The starting design is a 122-residue nanobody that sits on a mostly helical face of an acyl carrier protein from Streptomyces, touching it with all three CDR loops. Nothing here was measured in an experiment: the structures and binding effects are all computational predictions.

Target sequence: MTSHSDTRETLSRLWLNVLDGSAKEQVEDHERFFQCGGNSIGAIRLYMETEERLAVMIDSAEFLGTLAEGDFGDLVKLTNAAADAAASA

Starting nanobody: QVQLVESGGGLVQAGASLRLSCAASGSTSGARFYVMGWYRQAPGKQRELVAAILLEFDIINYADSVKGRFTISRDRAKNMVYLQMNSLKPEDTAVYYCNFDSFKGREESESWGQGTQVTVSS

Structure prediction before any mutation:
């Protein structure tokens, strides 16, 4: 699945699963991973699951750097770009 | 396997500082990511993350309860990770465990030290 809505939905589920965030149904664009209770192990798991579930390749420094310095919206944009690149190859 | 040896625990008064050290030895088999960190467990409580560092990128995270008081650092040449604990509170009393996780594709491997006791008296 490579649509932008599918990307966001998948990424939101993975994010919430890593953070054990069962009280939420979706992630808002302004949420920041480490401020929401994320840790380094969770960040790695999210990265690897994202590549697997979406069948994309994302530079680890970009993905993990975005988790460290950016928000969910930034992560969605990065992941959408990777999905678009995979579809055009 | 990686072997971990903690040191630096002890009994101190509230407001004091301690520095924990963790020496890692042994070998890993070509993992993509390595995380070292500190967890703690107080009597009757679940083990909780204190601080961790993603070694390849020096990405660090802390538990909210220690942020601003504790600092994780590492010496790459010596395979050492440190936890500087300042402004200690009785609530920080726990056994502190060093943790080393490696990630090779979908496989996780984790190692734990034996723990070092930190006791903070009021």
């Amino acid at each position: 699945m490579t649509s932008h809505s599918d990307t966001r939905e998948t990424l939101s589920r993975l994010w919430l699963n890593v953070l054990d965030g069962s009280a939420k149904e979706q992630v808002e664009d302004h949420e920041r991973f480490f401020q929401c209770g994320g840790n380094s192990i969770g960040a790695i798991r999210l990265y690897m699951e994202t590549e697997e579930r979406l069948a994309v390749m994302i530079d680890s420094a970009e993905f993990l750097g975005t988790l460290a310095e950016g928000d969910f919206g930034d992560l969605v944009k990065l992941t959408n770009a990777a999905a678009d690149a995979a579809a055009s190859a | 396997q990686v072997q971990l040896v903690e040191s630096g625990g002890g009994l101190v008064q509230a407001g004091a500082s301690l520095r924990l050290s963790c020496a890692a030895s042994g070998s890993t088999s070509g993992a993509r990511f390595y995380v070292m960190g500190w967890y703690r467990q107080a009597p009757g409580k679940q083990r909780e993350l204190v601080a961790a560092i993603l070694l390849e990128f020096d990405i660090i995270n802390y538990a909210d309860s220690v942020k601003g008081r504790f600092t994780i650092s590492r010496d790459r040449a010596k395979n050492m990770v440190y936890l500087q604990m300042n402004s200690l509170k009785p609530e920080d009393t726990a056994v502190y465990y060093c943790n080393f996780d490696s990630f090779k594709g979908r496989e996780e491997s984790e190692s734990w030290g034996q723990g070092t006791q930190v006791t903070v008296s009021s």

Residues are numbered sequentially along each chain, not by an antibody scheme. In CDR1, Phe33 rests against the target's Ile44, Tyr47, Met48, Ser60 and Leu64, while Arg32 reaches target Tyr47 and Glu51. CDR2 gathers Leu54, Phe57 and Ile59 around target Leu64, and its Asn61 hydrogen-bonds to target Ser40. In CDR3, Phe103 covers target Ile41 and Ile44, and Arg106 and Glu108 form salt bridges with target Glu52 and Arg45. Each candidate is compared with the parent sequence, meaning the best design so far.

The first candidate has tyrosine in place of Phe57 and leucine in place of Phe103, a pair predicted to impair binding. The original rings lie against target Ser60, Ala61 and Leu64, and against target Ile41 and Ile44, respectively. The variant cannot be placed reliably on the target, and neither substitution can be blamed alone.

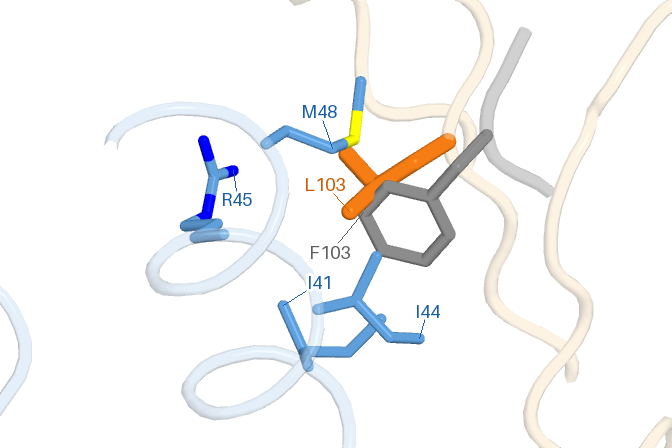
Leucine in place of Phe103 near target Ile41, Ile44, Arg45 and Met48, with the old side chain gray, the new one orange and target residues blue. Throughout, dashed lines are the polar contacts of just the one model drawn; the text counts only contacts that most of the models share.

Glutamine in place of Glu108 is predicted to be harmless, with no real gain. The salt bridge to target Arg45 becomes a hydrogen bond, and the nanobody's framework residue Leu49 loses touch with target Asn39. A neutral polar partner seems to serve this arginine about as well as a charged one. The parent sequence stays.

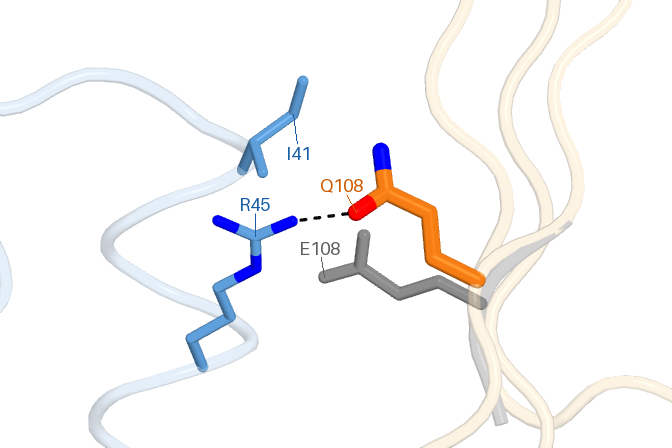
Glutamine in place of Glu108, beside target Ile41 and Arg45.

Leucine in place of Asn61 is predicted to destabilize the complex severely. The asparagine lies against target Phe34 and Asn39 and hydrogen-bonds to both the backbone and side chain of target Ser40. Leucine is similar in size but its side chain cannot form those bonds, a plausible cause, although there is no dependable pose to confirm it.

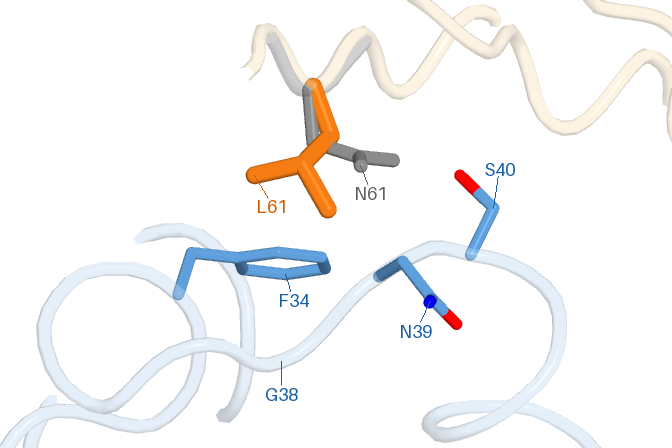
Leucine in place of Asn61, laid onto the parent's pose near target Phe34, Gly38, Asn39 and Ser40.

With asparagine in place of Arg106, predicted binding is essentially unchanged. A hydrogen bond to target Glu52 replaces the salt bridge, suggesting that a polar contact is enough here too. The substitution is not kept.

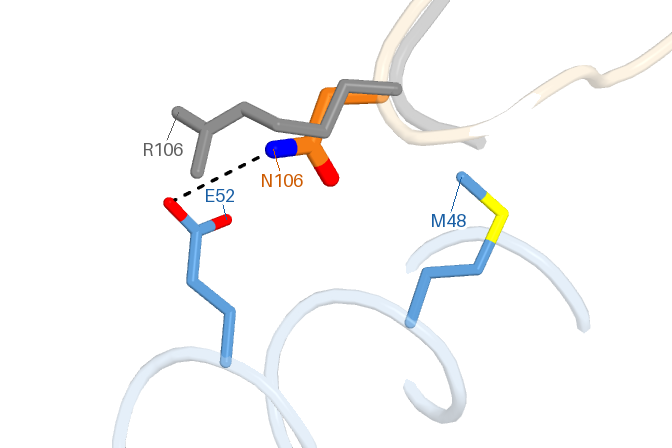
Asparagine in place of Arg106, with target Met48 and Glu52.

Serine in place of Phe33 is predicted to be very harmful. The phenyl ring spans a largely hydrophobic patch formed by target Ile44, Tyr47, Met48, Ser60 and Leu64. No trustworthy pose emerges for the variant, but a small polar side chain would presumably leave much of that surface uncovered.

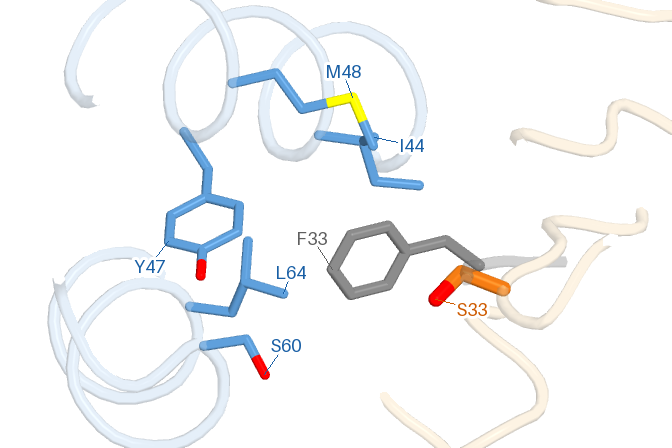
Serine in place of Phe33, laid onto the parent's pose among target Ile44, Tyr47, Met48, Ser60 and Leu64.

Asparagine in place of Asp101 is predicted to improve binding. The aspartate only grazes target Ile41, whereas the asparagine settles against it. The two are nearly the same shape, so the likely advantage is that a neutral amide costs less to tuck beside a hydrocarbon than a charged carboxylate does. This candidate becomes the parent sequence.

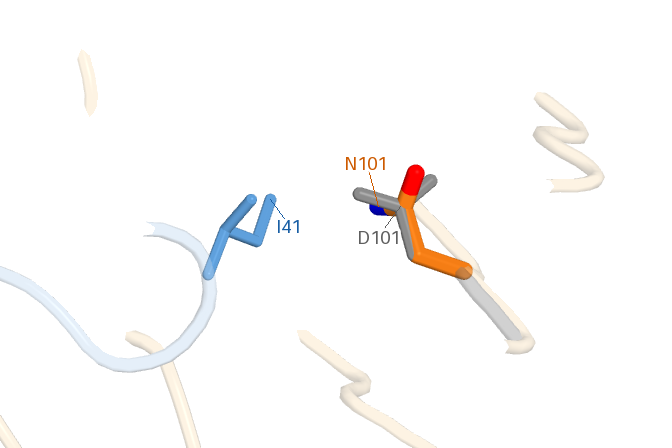
Asparagine in place of Asp101, next to target Ile41.

A candidate with tyrosine in place of Arg32 is far inferior by the score. Arginine offers a hydrogen bond to target Tyr47 and a salt bridge to target Glu51, while tyrosine finds no lasting contact. A rigid, uncharged ring apparently cannot stand in for a long, flexible side chain tipped with hydrogen-bond donors.

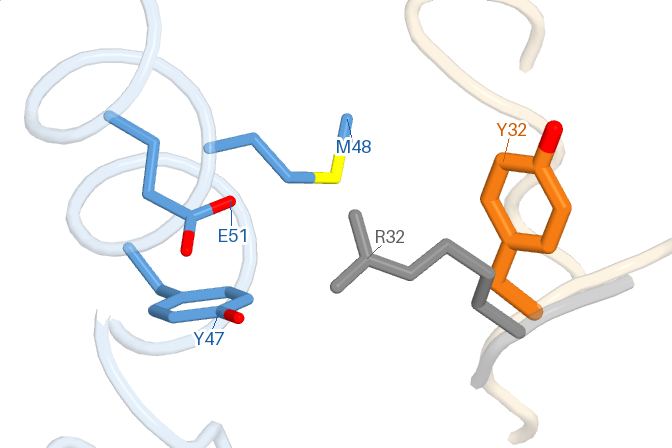
Tyrosine in place of Arg32, near target Tyr47, Met48 and Glu51.

Leucine in place of Phe103, now on its own, is predicted to destabilize the complex. Both side chains touch target Ile41 and Ile44, so the contacts alone do not explain the loss. The broader aromatic ring may simply cover those residues more fully.

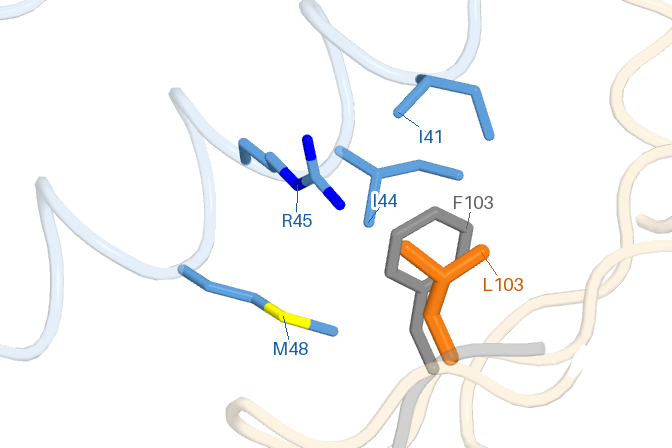
Leucine in place of Phe103, with target Ile41, Ile44, Arg45 and Met48.

Putting tyrosine in place of Asn61 is predicted to be harmful. The ring still touches target Asn39, but the contact with target Phe34 and the hydrogen bonds to target Ser40 disappear. Tyrosine has a polar group of its own, though it probably sits too far out to do the amide's job.

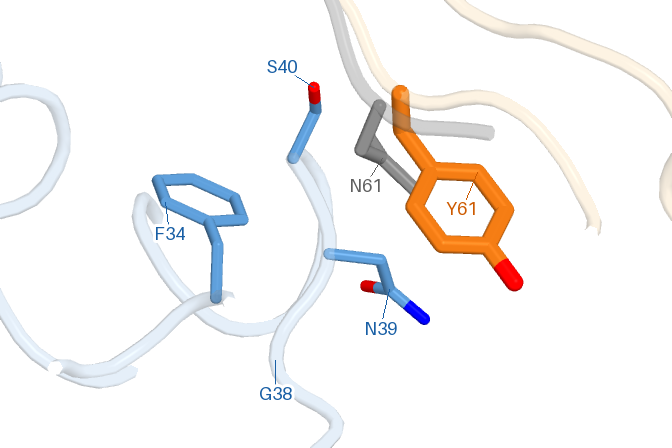
Tyrosine in place of Asn61, beside target Phe34, Gly38, Asn39 and Ser40.

The next candidate combines lysine in place of the nanobody's Tyr34 with glutamine in place of Glu108, and is predicted to stabilize the complex. Position 34 has no persistent target contact before or after, and Gln108 again trades the salt bridge with target Arg45 for a hydrogen bond. Elsewhere, target Met48 switches partners from the nanobody's Phe33 to its Phe103, and nanobody Arg32 loses its salt bridge to target Glu51.

Glutamine alone made little difference in the earlier parent, which hints at an indirect effect of the lysine or of the pair. Lysine is never tested alone, however, and the contacts offer no clear explanation. Both substitutions enter the parent sequence.

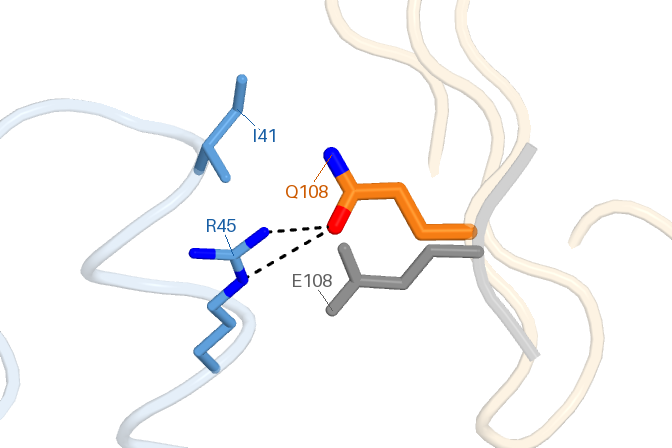
Glutamine in place of Glu108, with target Ile41 and Arg45.

On this new parent, leucine in place of Asn61 is predicted to impair binding. This time there is a pose to inspect: leucine keeps the contacts with target Phe34 and Asn39 but gives up the hydrogen bonds to target Ser40. That strengthens the inference that filling the space is not enough at this position.

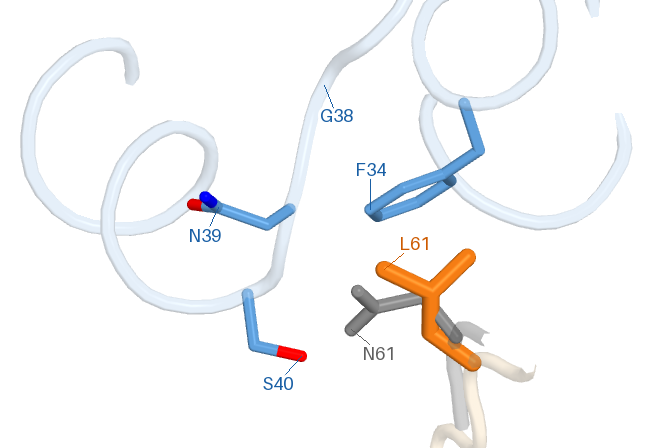
Leucine in place of Asn61, near target Phe34, Gly38, Asn39 and Ser40.

Lysine in place of Ile60 is predicted to be neutral. Although its CDR2 neighbours on either side touch the target, neither side chain at this position does so consistently, which may be why such a large chemical change is tolerated. The parent sequence keeps isoleucine.

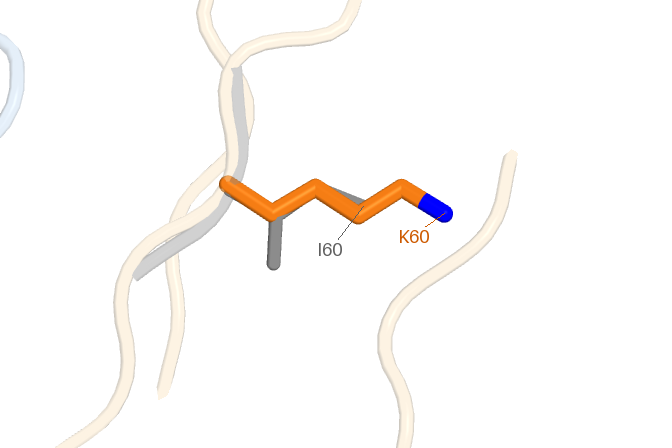
Lysine in place of Ile60, with no target residue close enough to be drawn.

Isoleucine in place of Val35 comes out about level with the parent by the score. Valine touches target Ser40 and Ile41, and the larger isoleucine also reaches target Ile44. Meanwhile, the nanobody's Asn61 loses its bond to the backbone of target Ser40, and its Phe103 comes away from target Ile41. The gain and losses may cancel, and valine stays.

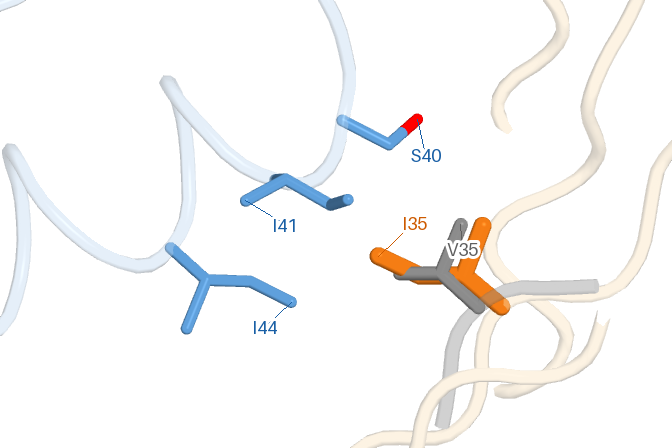
Isoleucine in place of Val35, against target Ser40, Ile41 and Ile44.

Leucine in place of Asn101 is predicted to impair binding greatly. Leucine still meets target Ile41, but the nanobody's Val35 and Phe103 both lose that residue, and Phe103 also parts from target Met48. The salt bridge from nanobody Arg32 to target Glu51 returns without rescuing the result. Removing the charge at position 101 therefore seems insufficient: the compact amide may fit where bulkier leucine disturbs its neighbours.

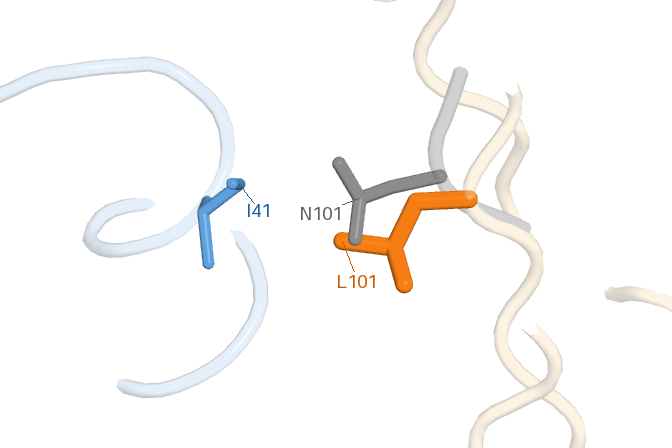
Leucine in place of Asn101, next to target Ile41.

With valine in place of Arg32, the candidate is inferior by the score. In this parent, arginine both leans on target Tyr47 and hydrogen-bonds to it, while valine makes no stable contact and is probably too short to reach. Nanobody Phe33 regains target Met48, apparently too little to compensate.

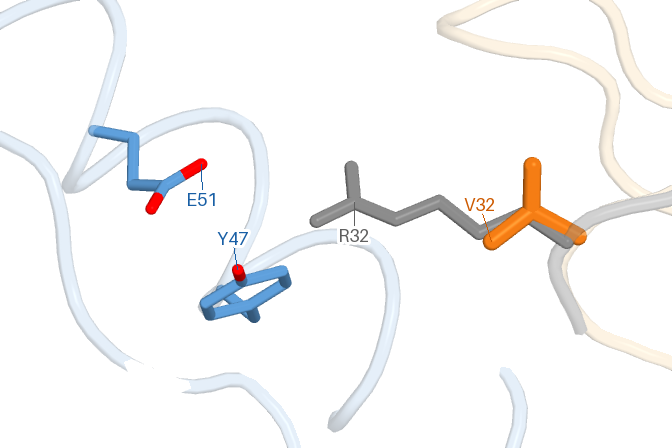
Valine in place of Arg32, near target Tyr47 and Glu51.

Methionine in place of Leu54 is predicted to be helpful. In the current parent, leucine touches only target Ile44, whereas methionine also reaches target Ser40 and Leu64. Its longer, unbranched chain can probably bend to follow the surface between them. The substitution is carried into the parent sequence.

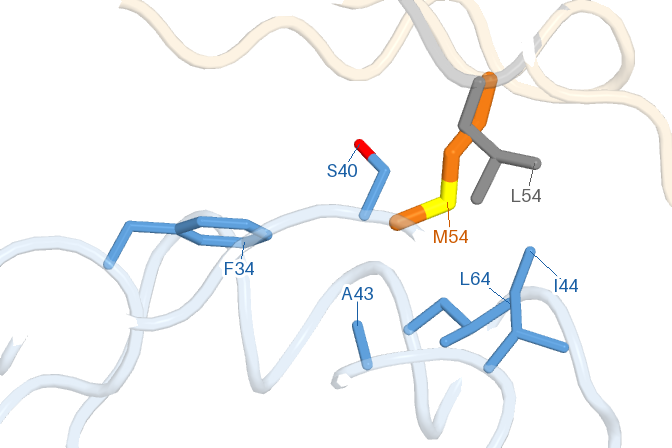
Methionine in place of Leu54, among target Phe34, Ser40, Ala43, Ile44 and Leu64.

Tryptophan in place of Met54 is predicted to destabilize the complex strongly. The indole keeps methionine's partners and adds target Phe34 and Ala43, but other parts of the nanobody shift. Its Ile59 leaves target Ala68 for target Ala61 and Gly65, its Arg32 stops leaning on target Tyr47, and its Val35 loses target Ile41. The large, rigid ring may win local contacts at the expense of the overall fit, and methionine stays.

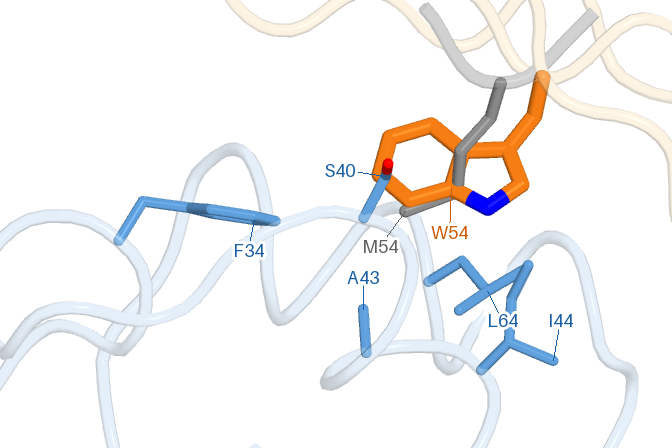
Tryptophan in place of Met54, among target Phe34, Ser40, Ala43, Ile44 and Leu64.

The best design overall carries lysine in place of Tyr34, methionine in place of Leu54, asparagine in place of Asp101 and glutamine in place of Glu108. It is far superior to the starting design by the score, and its interface is predicted with confidence.

Final nanobody: QVQLVESGGGLVQAGASLRLSCAASGSTSGARFKVMGWYRQAPGKQRELVAAIMLEFDIINYADSVKGRFTISRDRAKNMVYLQMNSLKPEDTAVYYCNFNSFKGREQSESWGQGTQVTVSS

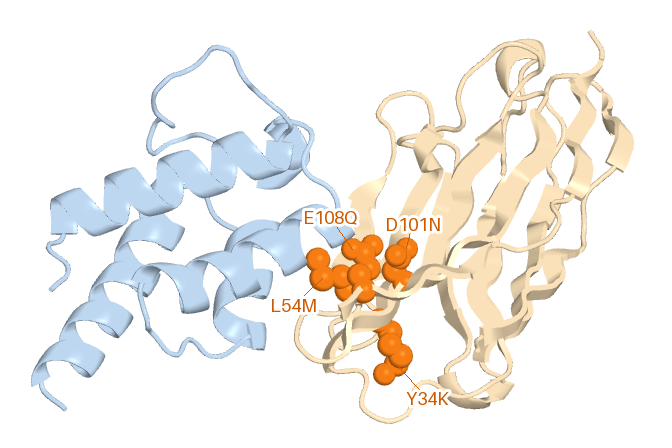
The whole final complex, with the target pale blue, the nanobody pale orange and the side chains that differ from the start as orange spheres.

Against this target, the predictions favor a binder that closely covers the hydrophobic surface formed by target Ile41, Ile44, Met48 and Leu64. On the nanobody, that means phenylalanine at 33 and 103 and a flexible methionine at 54, supported by Phe57, Ile59 and either valine or isoleucine at 35. They also favor well-placed polar groups: Asn61 bonding to target Ser40, Arg32 reaching target Tyr47, and a small neutral amide at 101 beside target Ile41. Charge looks optional at nanobody positions 106 and 108, where hydrogen bonds do about as well as salt bridges.

The changes to avoid, by the same predictions, are shrinking the nanobody's aromatic residues at 33 or 103, giving up the hydrogen bonds at 32 or 61, and crowding the interface with tryptophan at 54 or leucine at 101.